# Changing a nanobody's interface with a TNase-like protein

The target is a TNase-like domain-containing protein from Actinomycetota, possibly one domain of a longer chain. Its binding site spans a helical surface and neighbouring loops.

Target sequence: MMRCRALRALAPVALLLIAGGCGTDAGSPADTTTSTRDHHAANAVVERVVDGDTIVARIGGRSETVRLIGVDAPESVAPTRPVQCYGKEASLYLADMLPAGTEISLMRDVEARDVYDRLLGYVVRTSDGLFVNLELVAAGYAAVLNYPPNDHYADVLDRAQAEAVVSGLGLWSACGGPDVPLD

Starting nanobody: DVQLVESGGGSVQAGGSLRLSCAASGKTDDIDQVGWFRQAPGKEREGVAAGIDDKDTFYYADSVKGRFTVSLDNAENTVYLQMNSLKPEDTALYYCAAMQNLRHEDGQRIPYDYWGQGTQVTVSS

Folding the sequences together gives this model.
Amino acid sequence: MMRCRALRALAPVALLLIAGGCGTDAGSPADTTTSTRDHHAANAVVERVVDGDTIVARIGGRSETVRLIGVDAPESVAPTRPVQCYGKEASLYLADMLPAGTEISLMRDVEARDVYDRLLGYVVRTSDGLFVNLELVAAGYAAVLNYPPNDHYADVLDRAQAEAVVSGLGLWSACGGPDVPLD
Amino acid sequence: DVQLVESGGGSVQAGGSLRLSCAASGKTDDIDQVGWFRQAPGKEREGVAAGIDDKDTFYYADSVKGRFTVSLDNAENTVYLQMNSLKPEDTALYYCAAMQNLRHEDGQRIPYDYWGQGTQVTVSS
Repeated sequence: MMRCRALRALAPVALLLIAGGCGTDAGSPADTTTSTRDHHAANAVVERVVDGDTIVARIGGRSETVRLIGVDAPESVAPTRPVQCYGKEASLYLADMLPAGTEISLMRDVEARDVYDRLLGYVVRTSDGLFVNLELVAAGYAAVLNYPPNDHYADVLDRAQAEAVVSGLGLWSACGGPDVPLD
Repeated sequence: DVQLVESGGGSVQAGGSLRLSCAASGKTDDIDQVGWFRQAPGKEREGVAAGIDDKDTFYYADSVKGRFTVSLDNAENTVYLQMNSLKPEDTALYYCAAMQNLRHEDGQRIPYDYWGQGTQVTVSS
């Protein structure tokens, strides 16, 4: 049951900001450069949301099915699996975040595709920097799914789930936990 | 497969203490997150405490913060919930839960959380 926590150290950004003048005041680029390096230029456009953890995105003129890494939304589609409590809510929430035409930055981890040939990715909405995988967990629309080796953000997702659990967010209060069948 | 068995429930007077145990057995190596939940009669099950099992970082519901403490015994694969200053509102069936990292290889979805059968806590006013 022992786990090592991976902490990311940001690149030495202070050198560039010093050369650029006042880089550390409130609302400065230093806040952006010290908080995360996962803000990227758009490389995909959302075509549609399939369910609470799967989208279709256009990448370089091709449509690709993208499975969000680190999250497991309740099942919203029969018949191969039982429909689960909060599945429709998770699907609608993701669709509200990512309407068709939304520009996103799709980032891979170690393994790029699953056994169904879907892309595996982290999704950042480029207009405001929203980390969609994290938001689903933090708001209680998905449980974490930690599946090595695609576990780069596992620590932050685990913390977000623990906070959502004790705050009773989403599925944690409405369903009493994940994987609850919908009667 | 992981099995969770809770114990240590019982009846106490308000202001008393109990310690719940959650013994884990089976394939426990990949457990990622552990937590305690409770369900009072007529209410939905709610999270009481949650955290990463290899750290001392645990989160608590506001209603129990400062009174309840989670601890781990990795040698015994056991999670404890120390409950102090108990109130009648703490009366509930208490469950431990664990989250596992791995998917089942045959395409069947393995539950990422395992639940015990629950242990009853009753606090008299």

Numbering runs sequentially along each chain, without antibody conventions. Every structure here, and every gain, loss or tie, is a computational estimate rather than a measurement. Each candidate is made from and compared with the parent sequence, the best design so far. All changes are in the binder.

## 1. P111R

What happens when CDR3's Pro111, which only grazes target Asp179, becomes arginine?

Predicted binding is greatly improved, and the change is kept. Arg111 forms salt bridges with target Asp72 and Asp179 and lies against Ala143 and Pro178. Its long, positive side chain probably suits an acidic patch that proline cannot pair with.

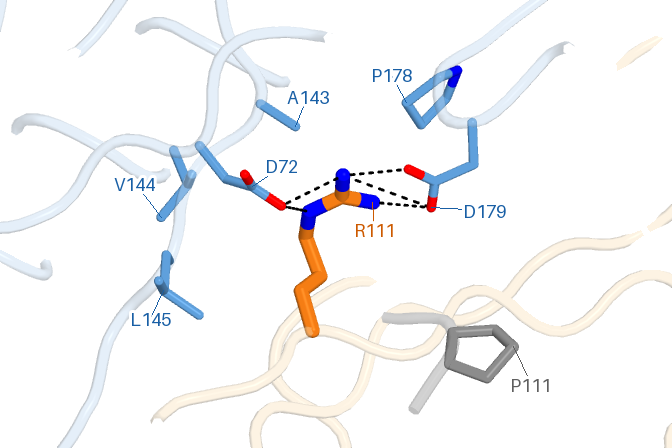
P111R near target Asp72 and Asp179, with the old binder laid onto the new pose, the old side chain gray, the new one orange and target residues blue. Here and below, any dashes link polar atoms that lie close in one sampled model; the discussion ignores those that don't recur across predictions.

## 2. I52S and M99F

CDR2's Ile52 touches target Asp158, while CDR3's Met99 meets target Gln161 and Trp172. How do serine and phenylalanine compare?

The candidate is expected to be a stronger binder and becomes the parent sequence. Ser52 makes no lasting contact, while Phe99 rests against target Trp172 and Pro178. An aromatic ring plausibly suits those nonpolar rings, though either change could account for the gain.

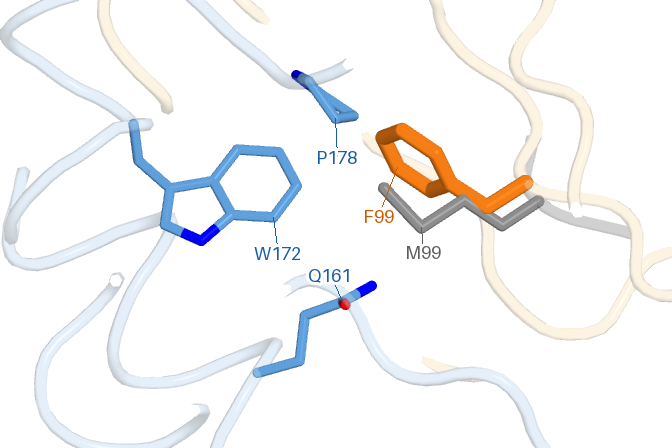
M99F with target Gln161, Trp172 and Pro178.

## 3. Y59T and F99Y

CDR2's Tyr59 lies along target Arg159, Ala162, Glu163 and Val166, and Phe99 meets target Trp172 and Pro178. What do threonine and tyrosine do here?

The pair is predicted to weaken binding sharply and is dropped. Thr59 loses target Arg159, and Tyr99 trades its partners for target Val144. The added hydroxyl may fit poorly in a nonpolar spot, but the two effects cannot be separated.

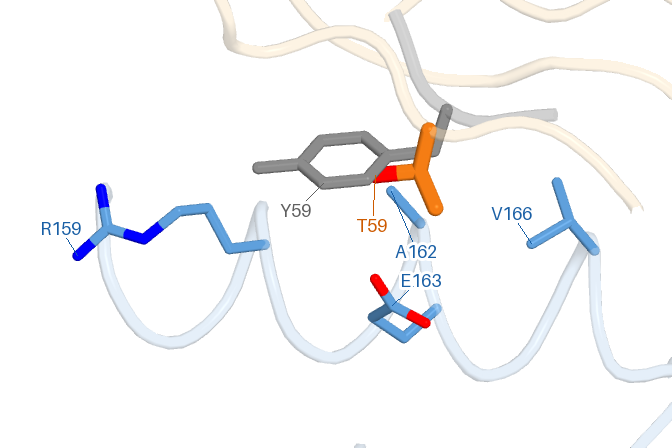
Y59T with target Arg159, Ala162, Glu163 and Val166.

## 4. R109P and D113S

In CDR3, Arg109 forms a salt bridge with target Glu111 and touches Leu145 and Tyr147, while Asp113 sits against target Pro178 and the like-charged Asp179. What follows from proline and serine?

This candidate comes out ahead in the prediction and becomes the parent sequence. Pro109 retains target Leu145 and Tyr147, and Ser113 hydrogen-bonds to target Asp179. Relief of charge repulsion or a stiffer loop could each outweigh the lost salt bridge.

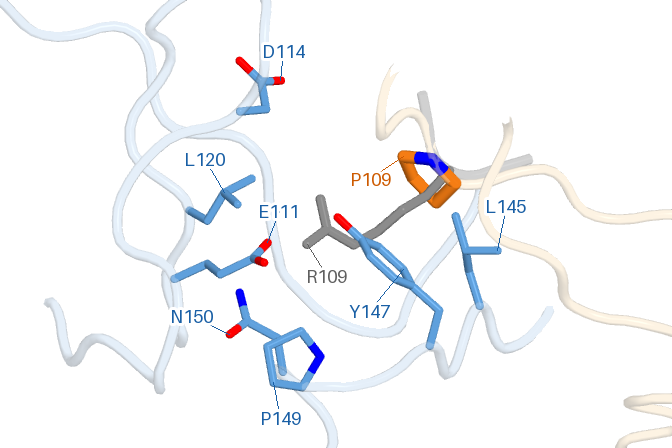
R109P with target Glu111, Leu145 and Tyr147.

## 5. D32F and Y59W

CDR1's Asp32 sits near the like-charged target Asp158, and Tyr59 touches target Arg159, Ala162 and Glu163. How do large aromatics fare?

Predicted binding is unchanged, so the parent sequence stays. Phe32 meets target Val144 and Asp158, while Trp59 adds target Val166 and a hydrogen bond to Glu163. The extra contacts bring no evident benefit.

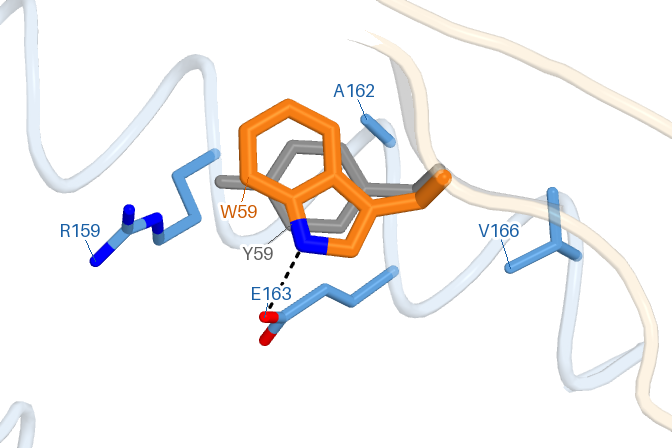
Y59W with target Arg159, Ala162, Glu163 and Val166.

## 6. D30Q and D53Q

Neither Asp30 in CDR1 nor Asp53 in CDR2 has a lasting target contact. What if both become glutamine?

The candidate comes out level in the prediction and is set aside. Neither glutamine finds a partner, which probably explains why removing the charges matters little.

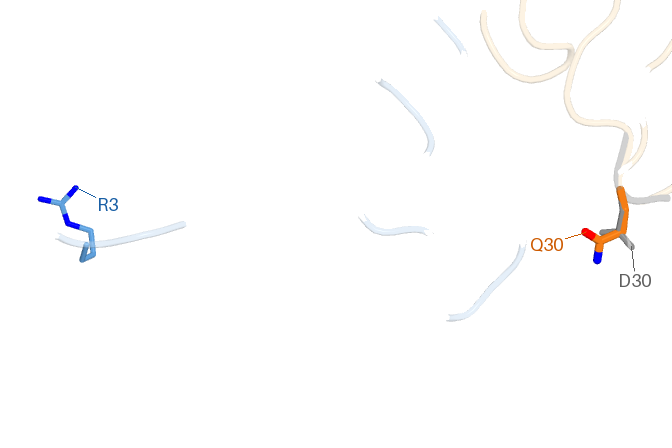
D30Q with target Arg3.

## 7. D32P and D53E

Asp32 neighbours target Asp158, while Asp53 has no regular partner. What do proline and glutamate bring?

Predicted binding holds steady, and neither is kept. Pro32 only brushes target Asp158, and Glu53 remains unengaged. Any repulsion involving Asp32 appears to be mild.

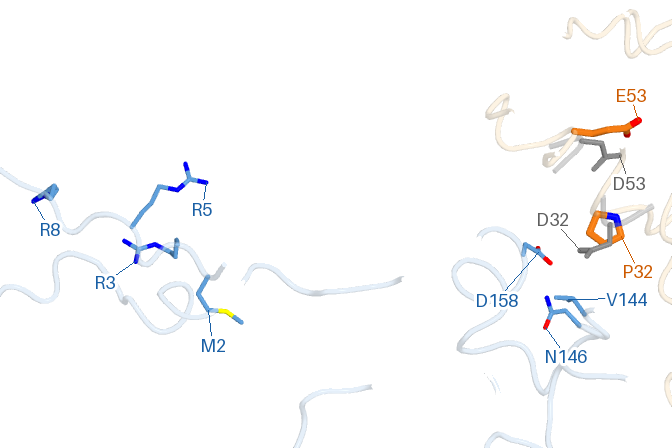
D32P and D53E with target residues including Arg3, Val144 and Asp158.

## 8. Y59D and Q108M

Tyr59 lies along the target helix, and CDR3's Gln108 touches target Val115 and Tyr116. How do aspartate and methionine compare?

The candidate is expected to bind about as well, and the parent sequence remains. Asp59 forms a salt bridge with target Arg159 but approaches the like-charged Glu163, effects that may cancel. Met108 keeps both partners and adds target Asp114.

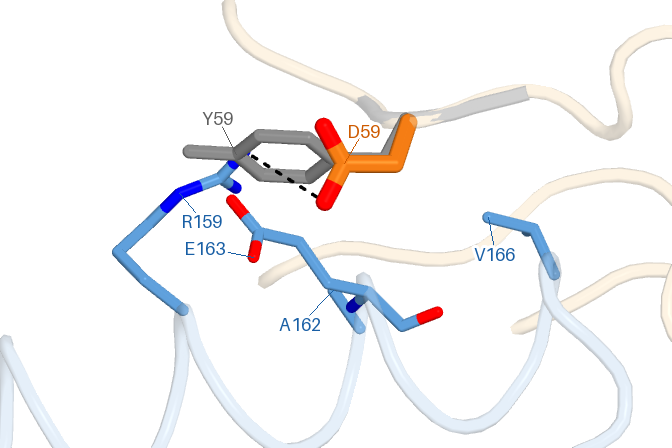
Y59D with target Arg159, Ala162, Glu163 and Val166.

## 9. D54S and R103K

CDR2's Asp54 has no lasting contact. CDR3's Arg103 forms a salt bridge with target Glu111, touches Tyr147 and hydrogen-bonds to the Pro148 backbone. What happens with serine and lysine?

Predicted binding is essentially unchanged, and the pair is set aside. Ser54 stays unengaged, and Lys103 retains only target Tyr147, suggesting that the arginine's polar contacts are dispensable.

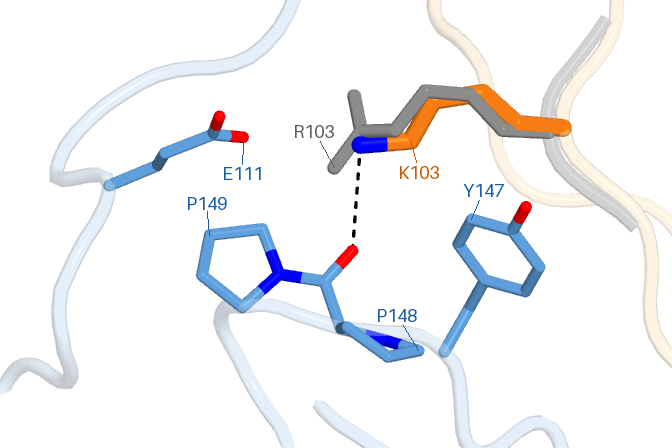
R103K with target Glu111, Tyr147 and Pro148.

## 10. D54S and N101A

CDR3's Asn101 touches target Leu145 and Asn146, hydrogen-bonding to the latter's backbone. What if it becomes alanine while the unengaged Asp54 becomes serine?

The prediction is a tie, so neither is adopted. Ser54 again finds no partner, and Ala101 only skims target Leu145, Asn146 and Tyr147. The lost hydrogen bond apparently contributes little.

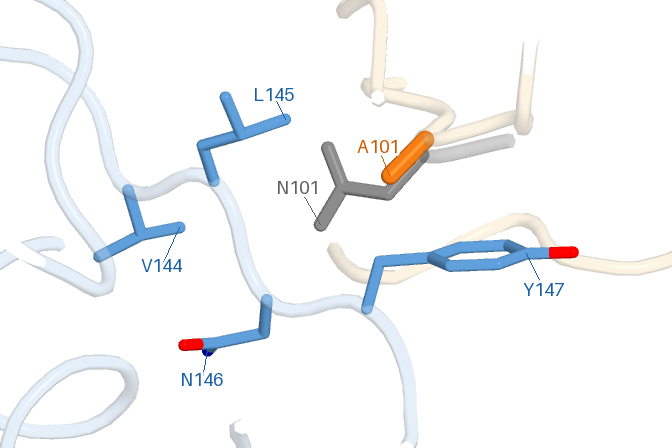
N101A with target Leu145, Asn146 and Tyr147.

## 11. D32F and Q33F

In CDR1, Asp32 lies near target Asp158, and Gln33 hydrogen-bonds to target Gln161 and the Asp158 backbone. How does phenylalanine fare at both?

Predicted binding stays about the same, as the parent sequence is retained. Phe32 meets target Val144, and Phe33 meets target Val165. Nonpolar contact may make up for the lost hydrogen bonds.

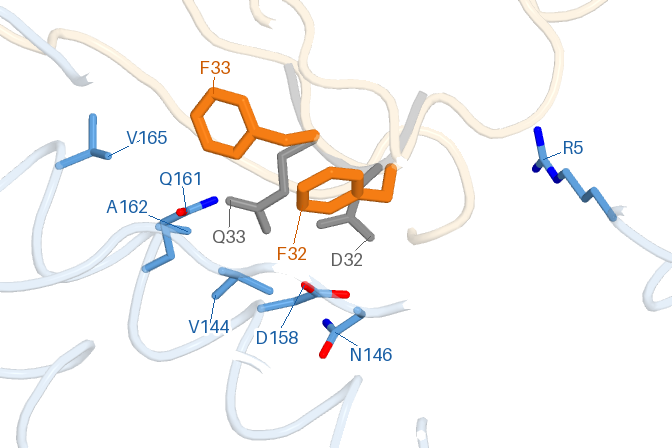
D32F and Q33F with target Val144, Asp158, Gln161 and Val165.

## 12. D29W

What does tryptophan do in place of CDR1's Asp29, which has no regular target partner?

The change is predicted to leave binding much as it was and is dropped. Trp29 also makes no lasting contact, so its large ring probably has nothing to grip.

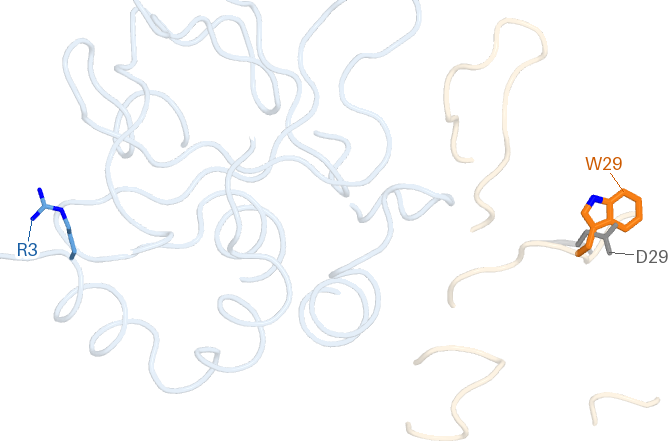
D29W with target Arg3.

## 13. Q33Y and N101F

Gln33 hydrogen-bonds to target Asp158 and Gln161, and Asn101 to target Asn146. What follows from tyrosine and phenylalanine?

The candidate draws level in the prediction and is not kept. Tyr33 touches target Met1, while Phe101 lies against target Val144, Leu145 and Asn146. Binder Tyr59 also loses target Arg159, and binder Phe99 loses target Trp172, so losing those contacts may not by itself explain candidate 3.

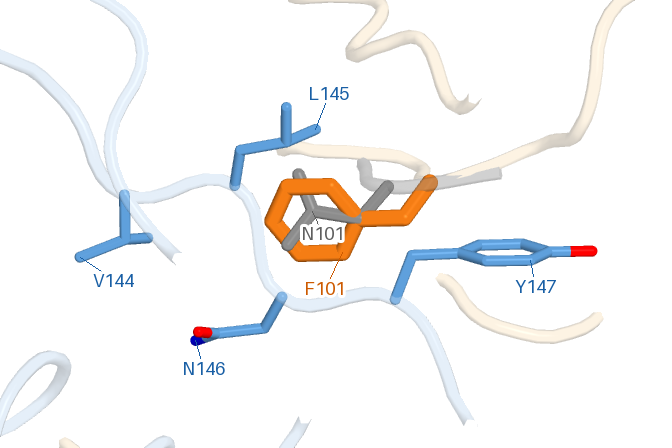
N101F with target Val144, Leu145 and Asn146.

## 14. D32F

What does phenylalanine do on its own in place of Asp32, beside target Asp158?

Predicted binding is unchanged, and the parent sequence stands. Phe32 touches target Val144 and Asp158, while binder Gln33, Phe99 and Arg111 shed some contact. Those losses may offset any gain, or this position may simply matter little.

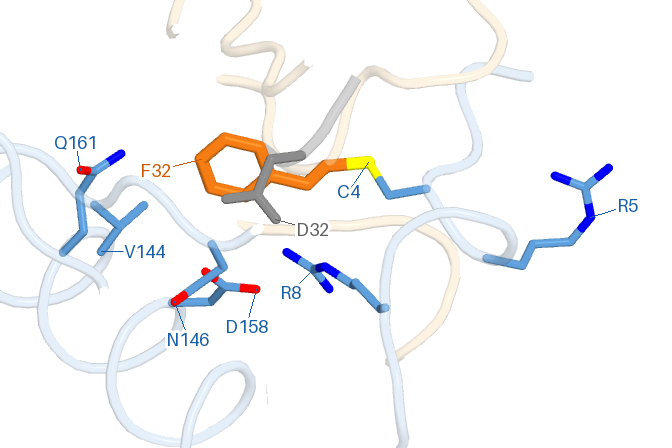
D32F with target Val144, Asp158 and Gln161.

## 15. D30S and S113A

Asp30 has no lasting partner, while Ser113 hydrogen-bonds to target Asp179. How do serine and alanine compare?

The candidate is expected to be neither stronger nor weaker as a binder and is set aside. Ser30 stays unengaged, and Ala113 only grazes target Pro178 and Asp179. If position 113 helped candidate 4, removing the charge probably mattered more than adding the hydrogen bond.

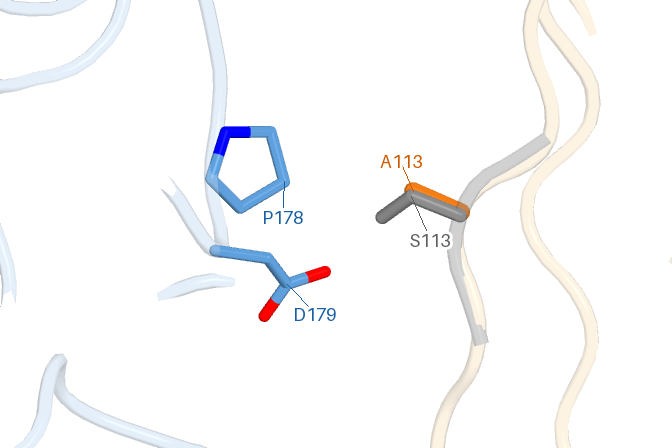
S113A with target Pro178 and Asp179.

## The best design and what the target wants

Candidate 4 is the best overall, carrying I52S, M99F, R109P, P111R and D113S. It is expected to be a much stronger binder than the starting nanobody, and its interface is modelled with confidence.

Final sequence: DVQLVESGGGSVQAGGSLRLSCAASGKTDDIDQVGWFRQAPGKEREGVAAGSDDKDTFYYADSVKGRFTVSLDNAENTVYLQMNSLKPEDTALYYCAAFQNLRHEDGQPIRYSYWGQGTQVTVSS

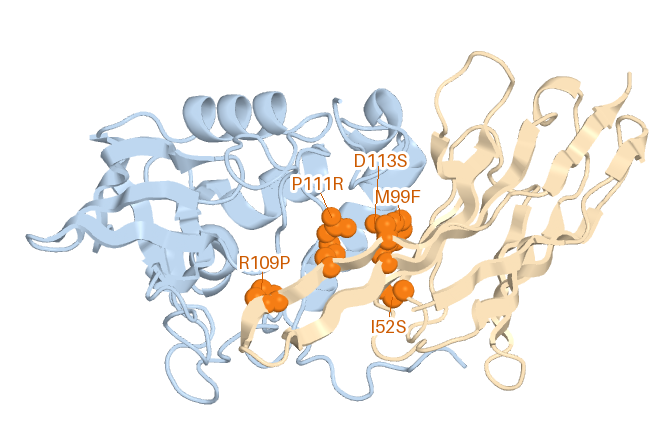
The final complex, with the target pale blue, the binder pale orange and side chains that differ from the start as orange spheres.

Above all, the predictions favor arginine at binder position 111, between target Asp72 and Asp179, the only gain traced to a single change. With less certainty, they favor phenylalanine at 99 against target Trp172 and Pro178, proline at 109 against target Leu145 and Tyr147, and a small uncharged residue at 113.

Binder Phe37, Ala50 and Ala61, never varied, supply nonpolar contact with target Ala162, Val165, Val166 and Trp172. Binder position 59 accepts tyrosine, tryptophan or aspartate, and positions 32, 33, 101, 103 and 108 also tolerate the substitutions tried.

The predictions argue against combining Y59T with F99Y, and probably against an acid at 113 beside target Asp179. They show no reward for adding bulk in CDR1 or altering residues that do not reach the target.